Side-chain replacements in a minibinder against a Nocardiopsis helix-turn-helix protein

The surface this binder covers is mostly helical, a stretch of nonpolar side chains interspersed with charged and polar ones. It belongs to a sigma factor-like helix-turn-helix DNA-binding protein from Nocardiopsis, and the sequence here may be just one domain. All structures and binding effects are computed rather than measured, so they may be mistaken.

Target sequence: MDINDMLARVRQLPDELTTVSDPLTRARLVGDVLTTFAETERALKEVRRPAVVALREQGMTMREIGEELGVSASRVDQISRGISG

Starting binder, 77 residues: SLEIRLQNLELDEDFLIVLKPVVKKNYRPMIKIMRELGKEEKAREYASDMKALVRQIEEAIEETRRKIREVRRLIAQ

Predicted starting complex, target first:
């Protein structure tokens, strides 16, 4: 079992949740999932910031990091500062 | 260089430490949903797979820590 298997199961959640017929139960379960996604996003962003800082210290420019990450150099600067997080 | 290797190992350790609770937090609602749908065998399968993945992450953390200790020893020579 690996992370990819977990992610495949996570991707199935919207379809599975539509089979929950009771609206209150479905709303509660969706709420739990949305809370989990928000917490996961926050936790992974805190891992990303030190990695970006390390790449800069190892000699990569913000532009080079941005090209690898698919974001602008300005966005790389924001990530490294942690301002929005 | 040994310093870059150490830095990257420390990032790996930090990532794995974060990943362990992320795995639990993602699996727990999926297990709950399977039980709500009456799919007890799948809920048990998911719980078993969660435990196996957590154990794999714990083992990776220990291996990463061993590598960090060795690289620090080499730097200190």
């Amino acid at each position: 079992m690996d992370i990819n298997d977990m992610l495949a199961r996570v991707r199935q959640l919207p379809d599975e949740l539509t089979t929950v017929s009771d609206p209150l139960t479905r709303a509660r379960l969706v709420g739990d999932v949305l809370t989990t996604f928000a917490e996961t996003e926050r936790a992974l962003k805190e891992v990303r910031r030190p990695a970006v800082v390390a790449l800069r210290e190892q000699g990569m420019t913000m532009r080079e990091i941005g090209e690898e990450l698919g974001v602008s150099a300005s966005r790389v600067d924001q990530i490294s500062r942690g301002i929005s997080g | 260089s040994l310093e870059i290797r150490l830095q990257n190992l420390e990032l790996d350790e930090d990532f794995l430490i974060v990943l362990k609770p992320v795995v639990k937090k993602n699996y727990r609602p999926m297990i709950k949903i399977m039980r709500e749908l009456g799919k007890e065998e799948k809920a048990r399968e998911y719980a078993s797979d969660m435990k196996a993945l957590v154990r794999q992450i714990e083992e990776a953390i220990e291996e990463t820590r061993r590598k960090i200790r060795e690289v620090r020893r080499l730097i200190a020579q």

The binder's first helix makes most of the contacts, while its second reaches the target's N-terminal end. Every replacement is in the binder and is compared with the best design so far, initially the starting sequence.

Following Asp49Glu, in the second helix, the complex is predicted to be less stable. Like aspartate, glutamate touches the target's Met1 and forms a salt bridge with its Arg9, but the binder's Tyr27 loses its hydrogen bond to that arginine. The extra methylene probably disturbs the arrangement around Arg9 despite preserving the charge. Asp49 stays.

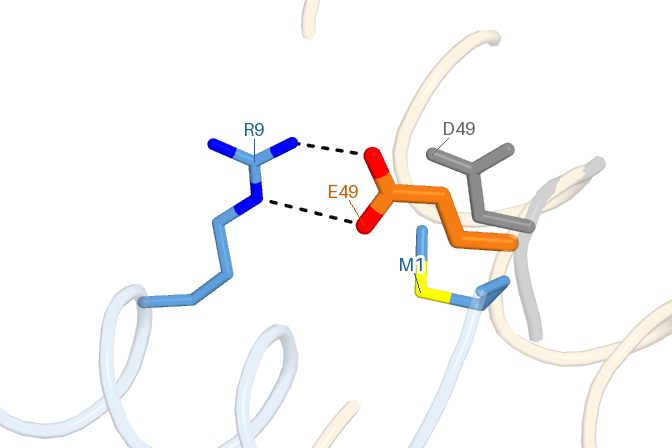
Asp49Glu beside the target's Met1 and Arg9, with the old side chain gray, the new one orange and target residues blue. Only one of the repeated predictions is pictured each time, with dashes for its possible hydrogen bonds; the text goes by what most predictions agree on, which may be fewer bonds.

Under Tyr27Gln, in the first helix, predicted affinity drops steeply. Tyrosine rests against the target's Met6 and hydrogen-bonds to its Arg9, whereas the glutamine variant cannot be placed reliably on the target. Glutamine can hydrogen-bond too, but presumably lacks the ring's reach and broad nonpolar face. Tyr27 stays.

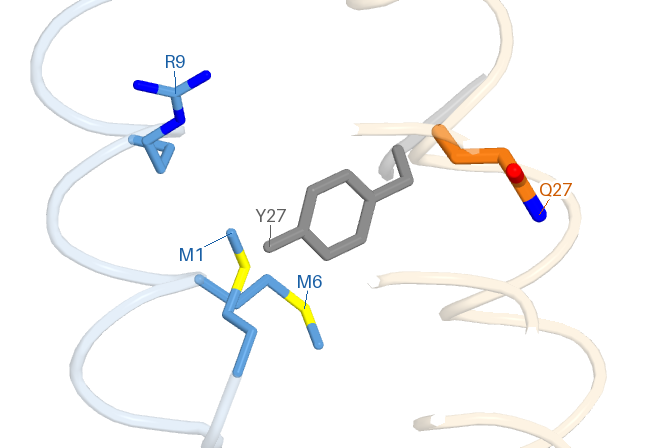
Tyr27Gln with the target's Met1, Met6 and Arg9.

Here's what Ile33Met does in the model: it lowers affinity sharply. Isoleucine, further along the first helix, sits against the target's Leu17 and Leu29. With methionine the binding mode becomes uncertain, which suggests that a long, flexible chain is a poor substitute for a compact, branched one, even when both are hydrophobic. Ile33 stays.

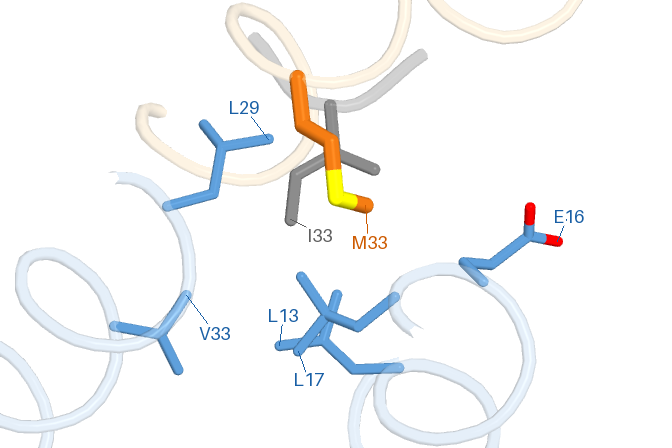
Ile33Met among the target's Leu13, Glu16, Leu17, Leu29 and Val33.

For Met30Lys, predicted binding is much lower. This first-helix methionine lies across the target's Arg9, Val10 and Leu13, and the lysine variant has no trustworthy bound structure. A likely problem is putting a positive charge against nonpolar side chains and next to an arginine. Met30 stays.

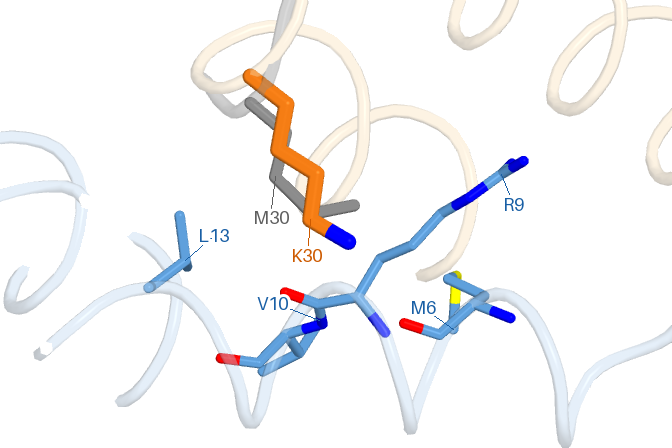
Met30Lys, laid onto the earlier design's pose, with the target's Met6, Arg9, Val10 and Leu13.

With Leu37Glu in place, the binder is expected to hold the target far more loosely. Leucine, at the end of the first helix, covers the target's Thr19 and Val20. Glutamate leaves the docking unresolved, plausibly because a carboxylate gives up water there without gaining a charged partner. Leu37 stays.

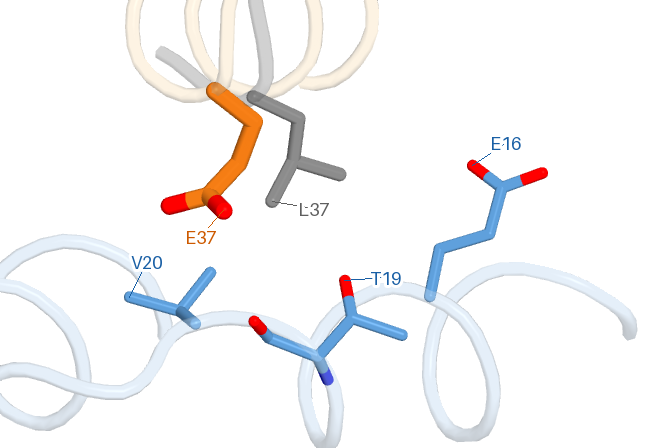
Leu37Glu near the target's Glu16, Thr19 and Val20.

The computed effect of Glu36Val on binding is positive. Glutamate at this neighboring position touches the target's Thr25 and Leu29, and valine keeps only Leu29, while the binder's Asn26 gains contact with the target's Thr36. A small nonpolar group seems a better companion for leucine than a charged one. This variant becomes the best design so far, and Val36 is carried forward.

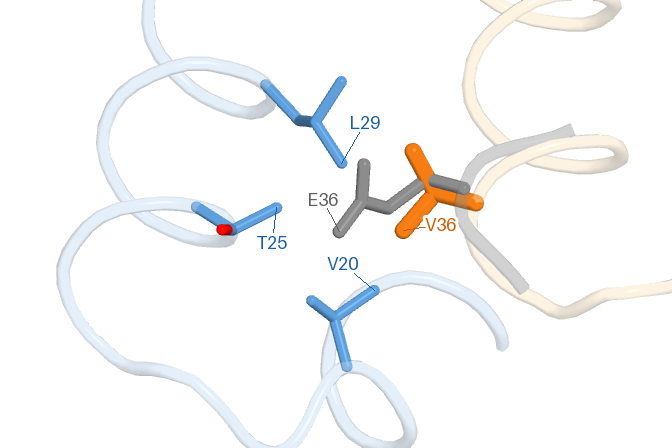
Glu36Val with the target's Val20, Thr25 and Leu29.

Following Val36Arg, the modelled complex is much less stable. Arginine gives up valine's contact with the target's Leu29 and only grazes its Thr25. The binder's Asn26 picks up the target's Val10, but the binder's Leu37 comes away from the target's Thr19 and Val20. As with glutamate, a long charged chain appears ill suited here. Val36 stays.

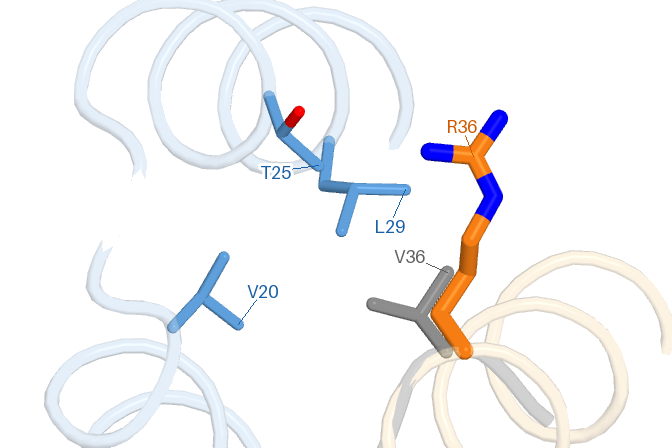
Val36Arg with the target's Val20, Thr25 and Leu29.

Under Asn8Leu, near the start of the first helix, predicted affinity falls a long way. Asparagine hydrogen-bonds to the target's Gln58, which leucine cannot do and hardly reaches. The binder's Ile4 also loses contact with that glutamine, and the binder's Gln7 loses both its hydrogen bond to it and its contact with the target's Ala54. The amide apparently helps anchor this whole end. Asn8 stays.

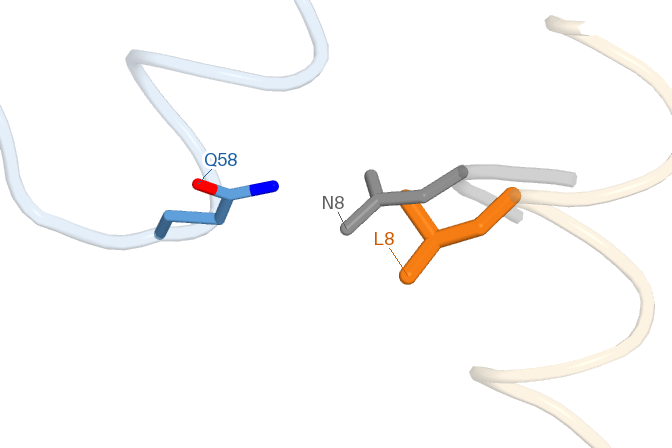
Asn8Leu beside the target's Gln58.

As for Ile33His, it lowers modelled affinity severely. Where isoleucine meets the target's Leu17 and Leu29, histidine yields no dependable binding geometry. A flat, polar ring probably fits badly between the leucines, and together with the methionine result this points to a site that is particular about shape. Ile33 stays.

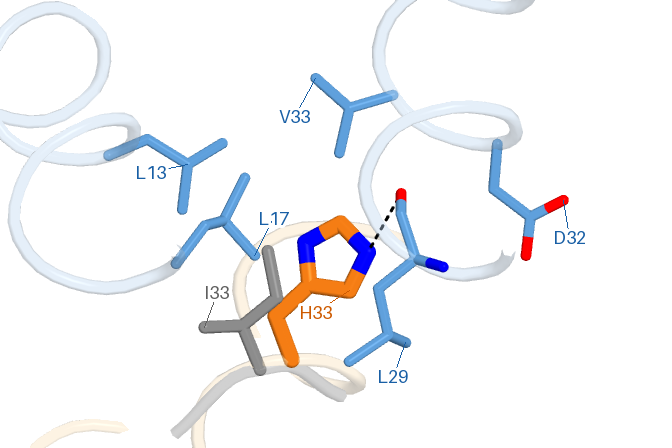
Ile33His among the target's Leu13, Leu17, Leu29, Asp32 and Val33.

For Leu37Ile, predicted binding is about steady. Leucine lies firmly on the target's Thr19 and Val20, while isoleucine just brushes those and Glu16. Meanwhile the binder's Val36 gains contact with the target's Val20, which may compensate. Set beside the glutamate result, nonpolar character seems to matter more here than exact branching. With no clear gain, Leu37 stays.

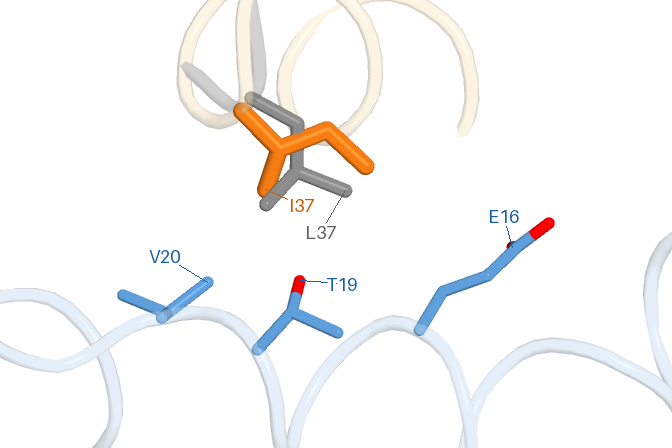
Leu37Ile near the target's Glu16, Thr19 and Val20.

Once Asp49Met is introduced, the binder is predicted to bind far more loosely. Methionine trades the salt bridge with the target's Arg9 for contact with its Asp5. Arg9 also loses its hydrogen bond from the binder's Tyr27 and its salt bridge with the binder's Glu45, and the binder's Asn26 leaves the target's Thr36. New contacts from the binder's Leu16, Leu19 and Leu53 to the target's Met1 do not make up for this. Both replacements at position 49 suggest that a short acid best organizes the Arg9 network, and Asp49 stays.

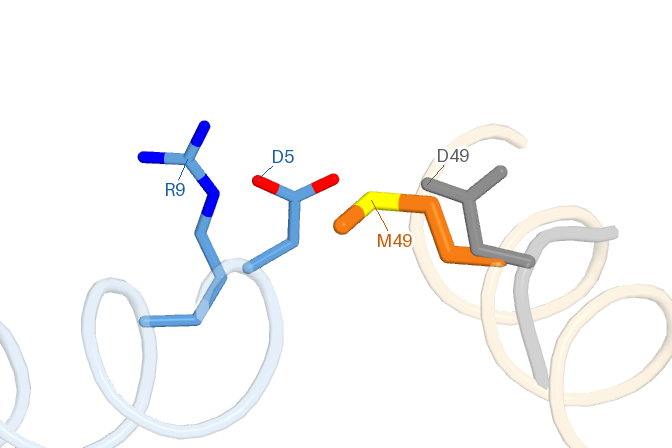
Asp49Met with the target's Asp5 and Arg9.

The predicted effect of Tyr46His, in the second helix, is strongly negative. Either ring lies against the target's Arg9, so the direct contact does not explain it. Elsewhere, the binder's Lys25 and Asn26 lose their hold on the target's Thr36, and the binder's Met30 leaves the target's Val10. The binder's Asn26, Pro29 and Val36 gain the target's Val10, Val33 and Thr25, respectively. The smaller ring may let the first helix settle less favorably. Tyr46 stays.

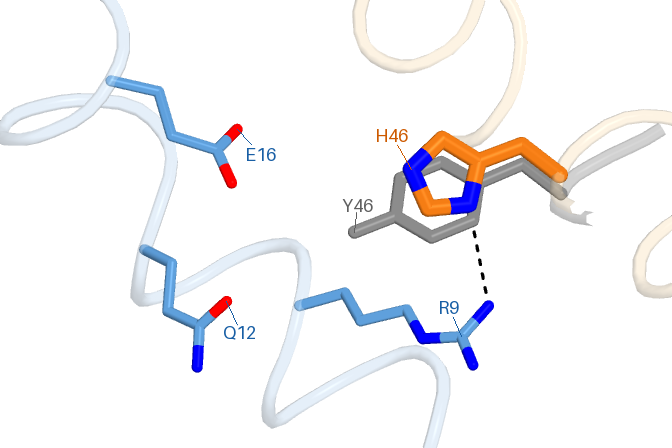
Tyr46His with the target's Arg9, Gln12 and Glu16.

Following Met30Phe, the computed complex is far less stable. Methionine fits along the target's Arg9, Val10 and Leu13, but with phenylalanine the binder's position is in doubt. Since lysine also fares badly, the site probably needs a side chain that is both uncharged and slender enough to bend into place. Met30 stays.

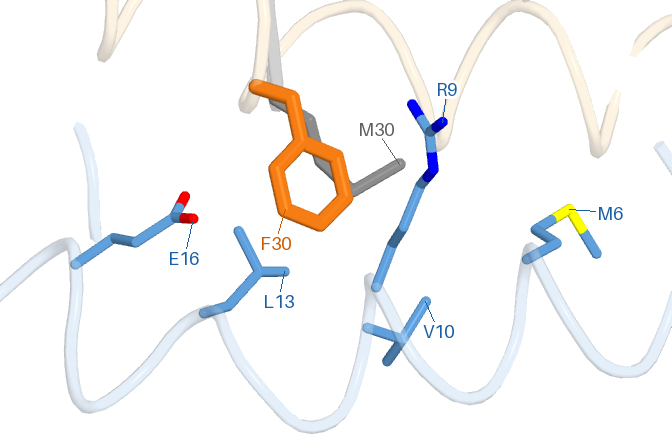
Met30Phe among the target's Met6, Arg9, Val10, Leu13 and Glu16.

Under Pro29Val, within the first helix, predicted affinity moves upward. Proline only skims the target's Val33 and Thr36, whereas valine sits snugly against both and against Asp32. The binder's Val22 also gains the target's Thr40, although the backbone hydrogen bond between the binder's Lys25 and the target's Thr36 disappears, as does the binder's Leu37 contact with the target's Thr19. Valine likely fills the space better, and restoring a backbone NH may help the helix. This becomes the best design so far, carrying Val29 and Val36.

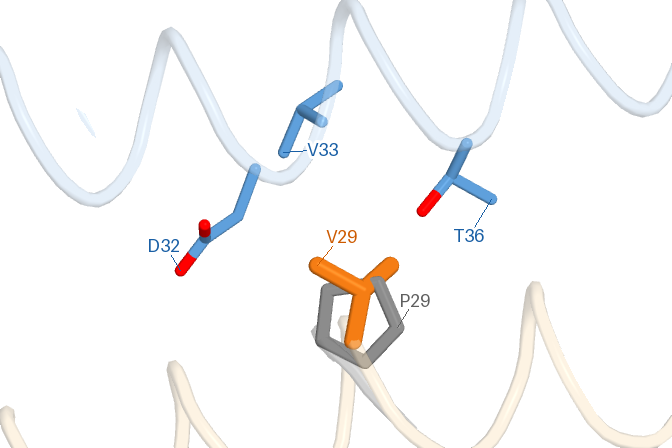
Pro29Val against the target's Asp32, Val33 and Thr36.

Here's what Ile33Val does: it leaves predicted affinity essentially unchanged. Valine keeps isoleucine's contacts with the target's Leu17 and Leu29 and adds its Leu13, while the binder's Leu37 regains the target's Thr19. Unlike methionine and histidine, valine shares isoleucine's compact, beta-branched shape, which may be why it is tolerated. The added contacts bring no clear benefit, so Ile33 stays.

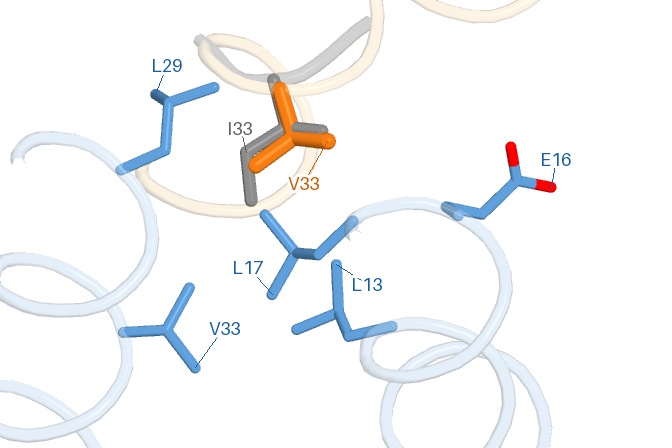
Ile33Val among the target's Leu13, Glu16, Leu17, Leu29 and Val33.

For Met34Gln, late in the first helix, modelled binding holds roughly steady. Methionine leans on the target's Glu16, and glutamine hydrogen-bonds to it instead. The binder's Lys42 gains a salt bridge with the same glutamate, but the binder's Leu37 loses the target's Val20. This spot seems to accept either polar or nonpolar contact. Met34 stays.

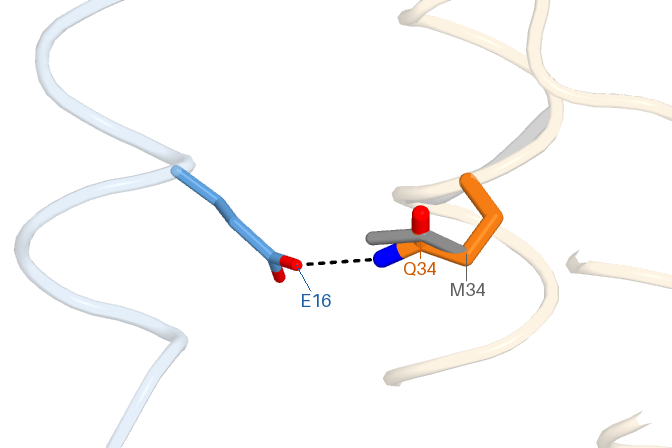
Met34Gln beside the target's Glu16.

The best design overall is Pro29Val+Glu36Val, which has a confidently modelled interface and is predicted to bind far better than the start.

Final sequence: SLEIRLQNLELDEDFLIVLKPVVKKNYRVMIKIMRVLGKEEKAREYASDMKALVRQIEEAIEETRRKIREVRRLIAQ

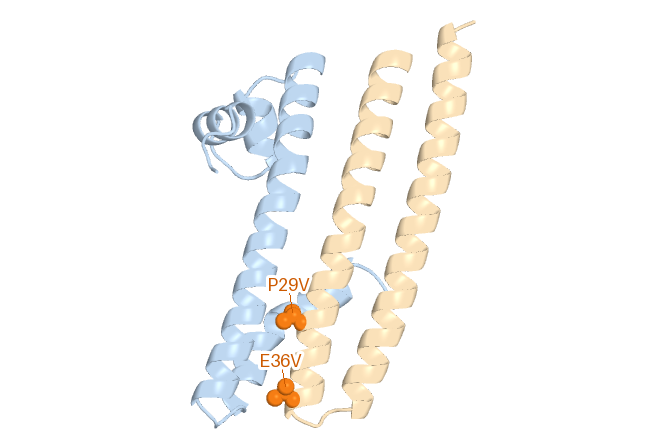
The final complex, with the target pale blue, the binder pale orange and the side chains that differ from the start as orange spheres.

For this target, the predictions favor closely fitting nonpolar side chains along the later part of the binder's first helix. That means valine at 29 against the target's Asp32, Val33 and Thr36, flexible methionine at 30 over its Val10 and Leu13, isoleucine or valine at 33 between its Leu17 and Leu29, valine at 36 on its Leu29, and leucine or isoleucine at 37 near its Val20. Position 34 takes methionine or glutamine. The binder's Leu11, Phe15 and Val18 extend the nonpolar contact over the target's Ala43, Val47, Pro50 and Ala51, though their importance is untested.

The predictions also favor keeping the binder's Tyr27, Glu45, Tyr46 and Asp49 around the target's Arg9, and the binder's Gln7 and Asn8 hydrogen-bonded to the target's Gln58. They argue against charge at binder positions 30, 36 and 37, rings at 30 and 33, methionine at 33, longer side chains at 49, smaller replacements for either tyrosine, and a nonpolar residue in place of Asn8.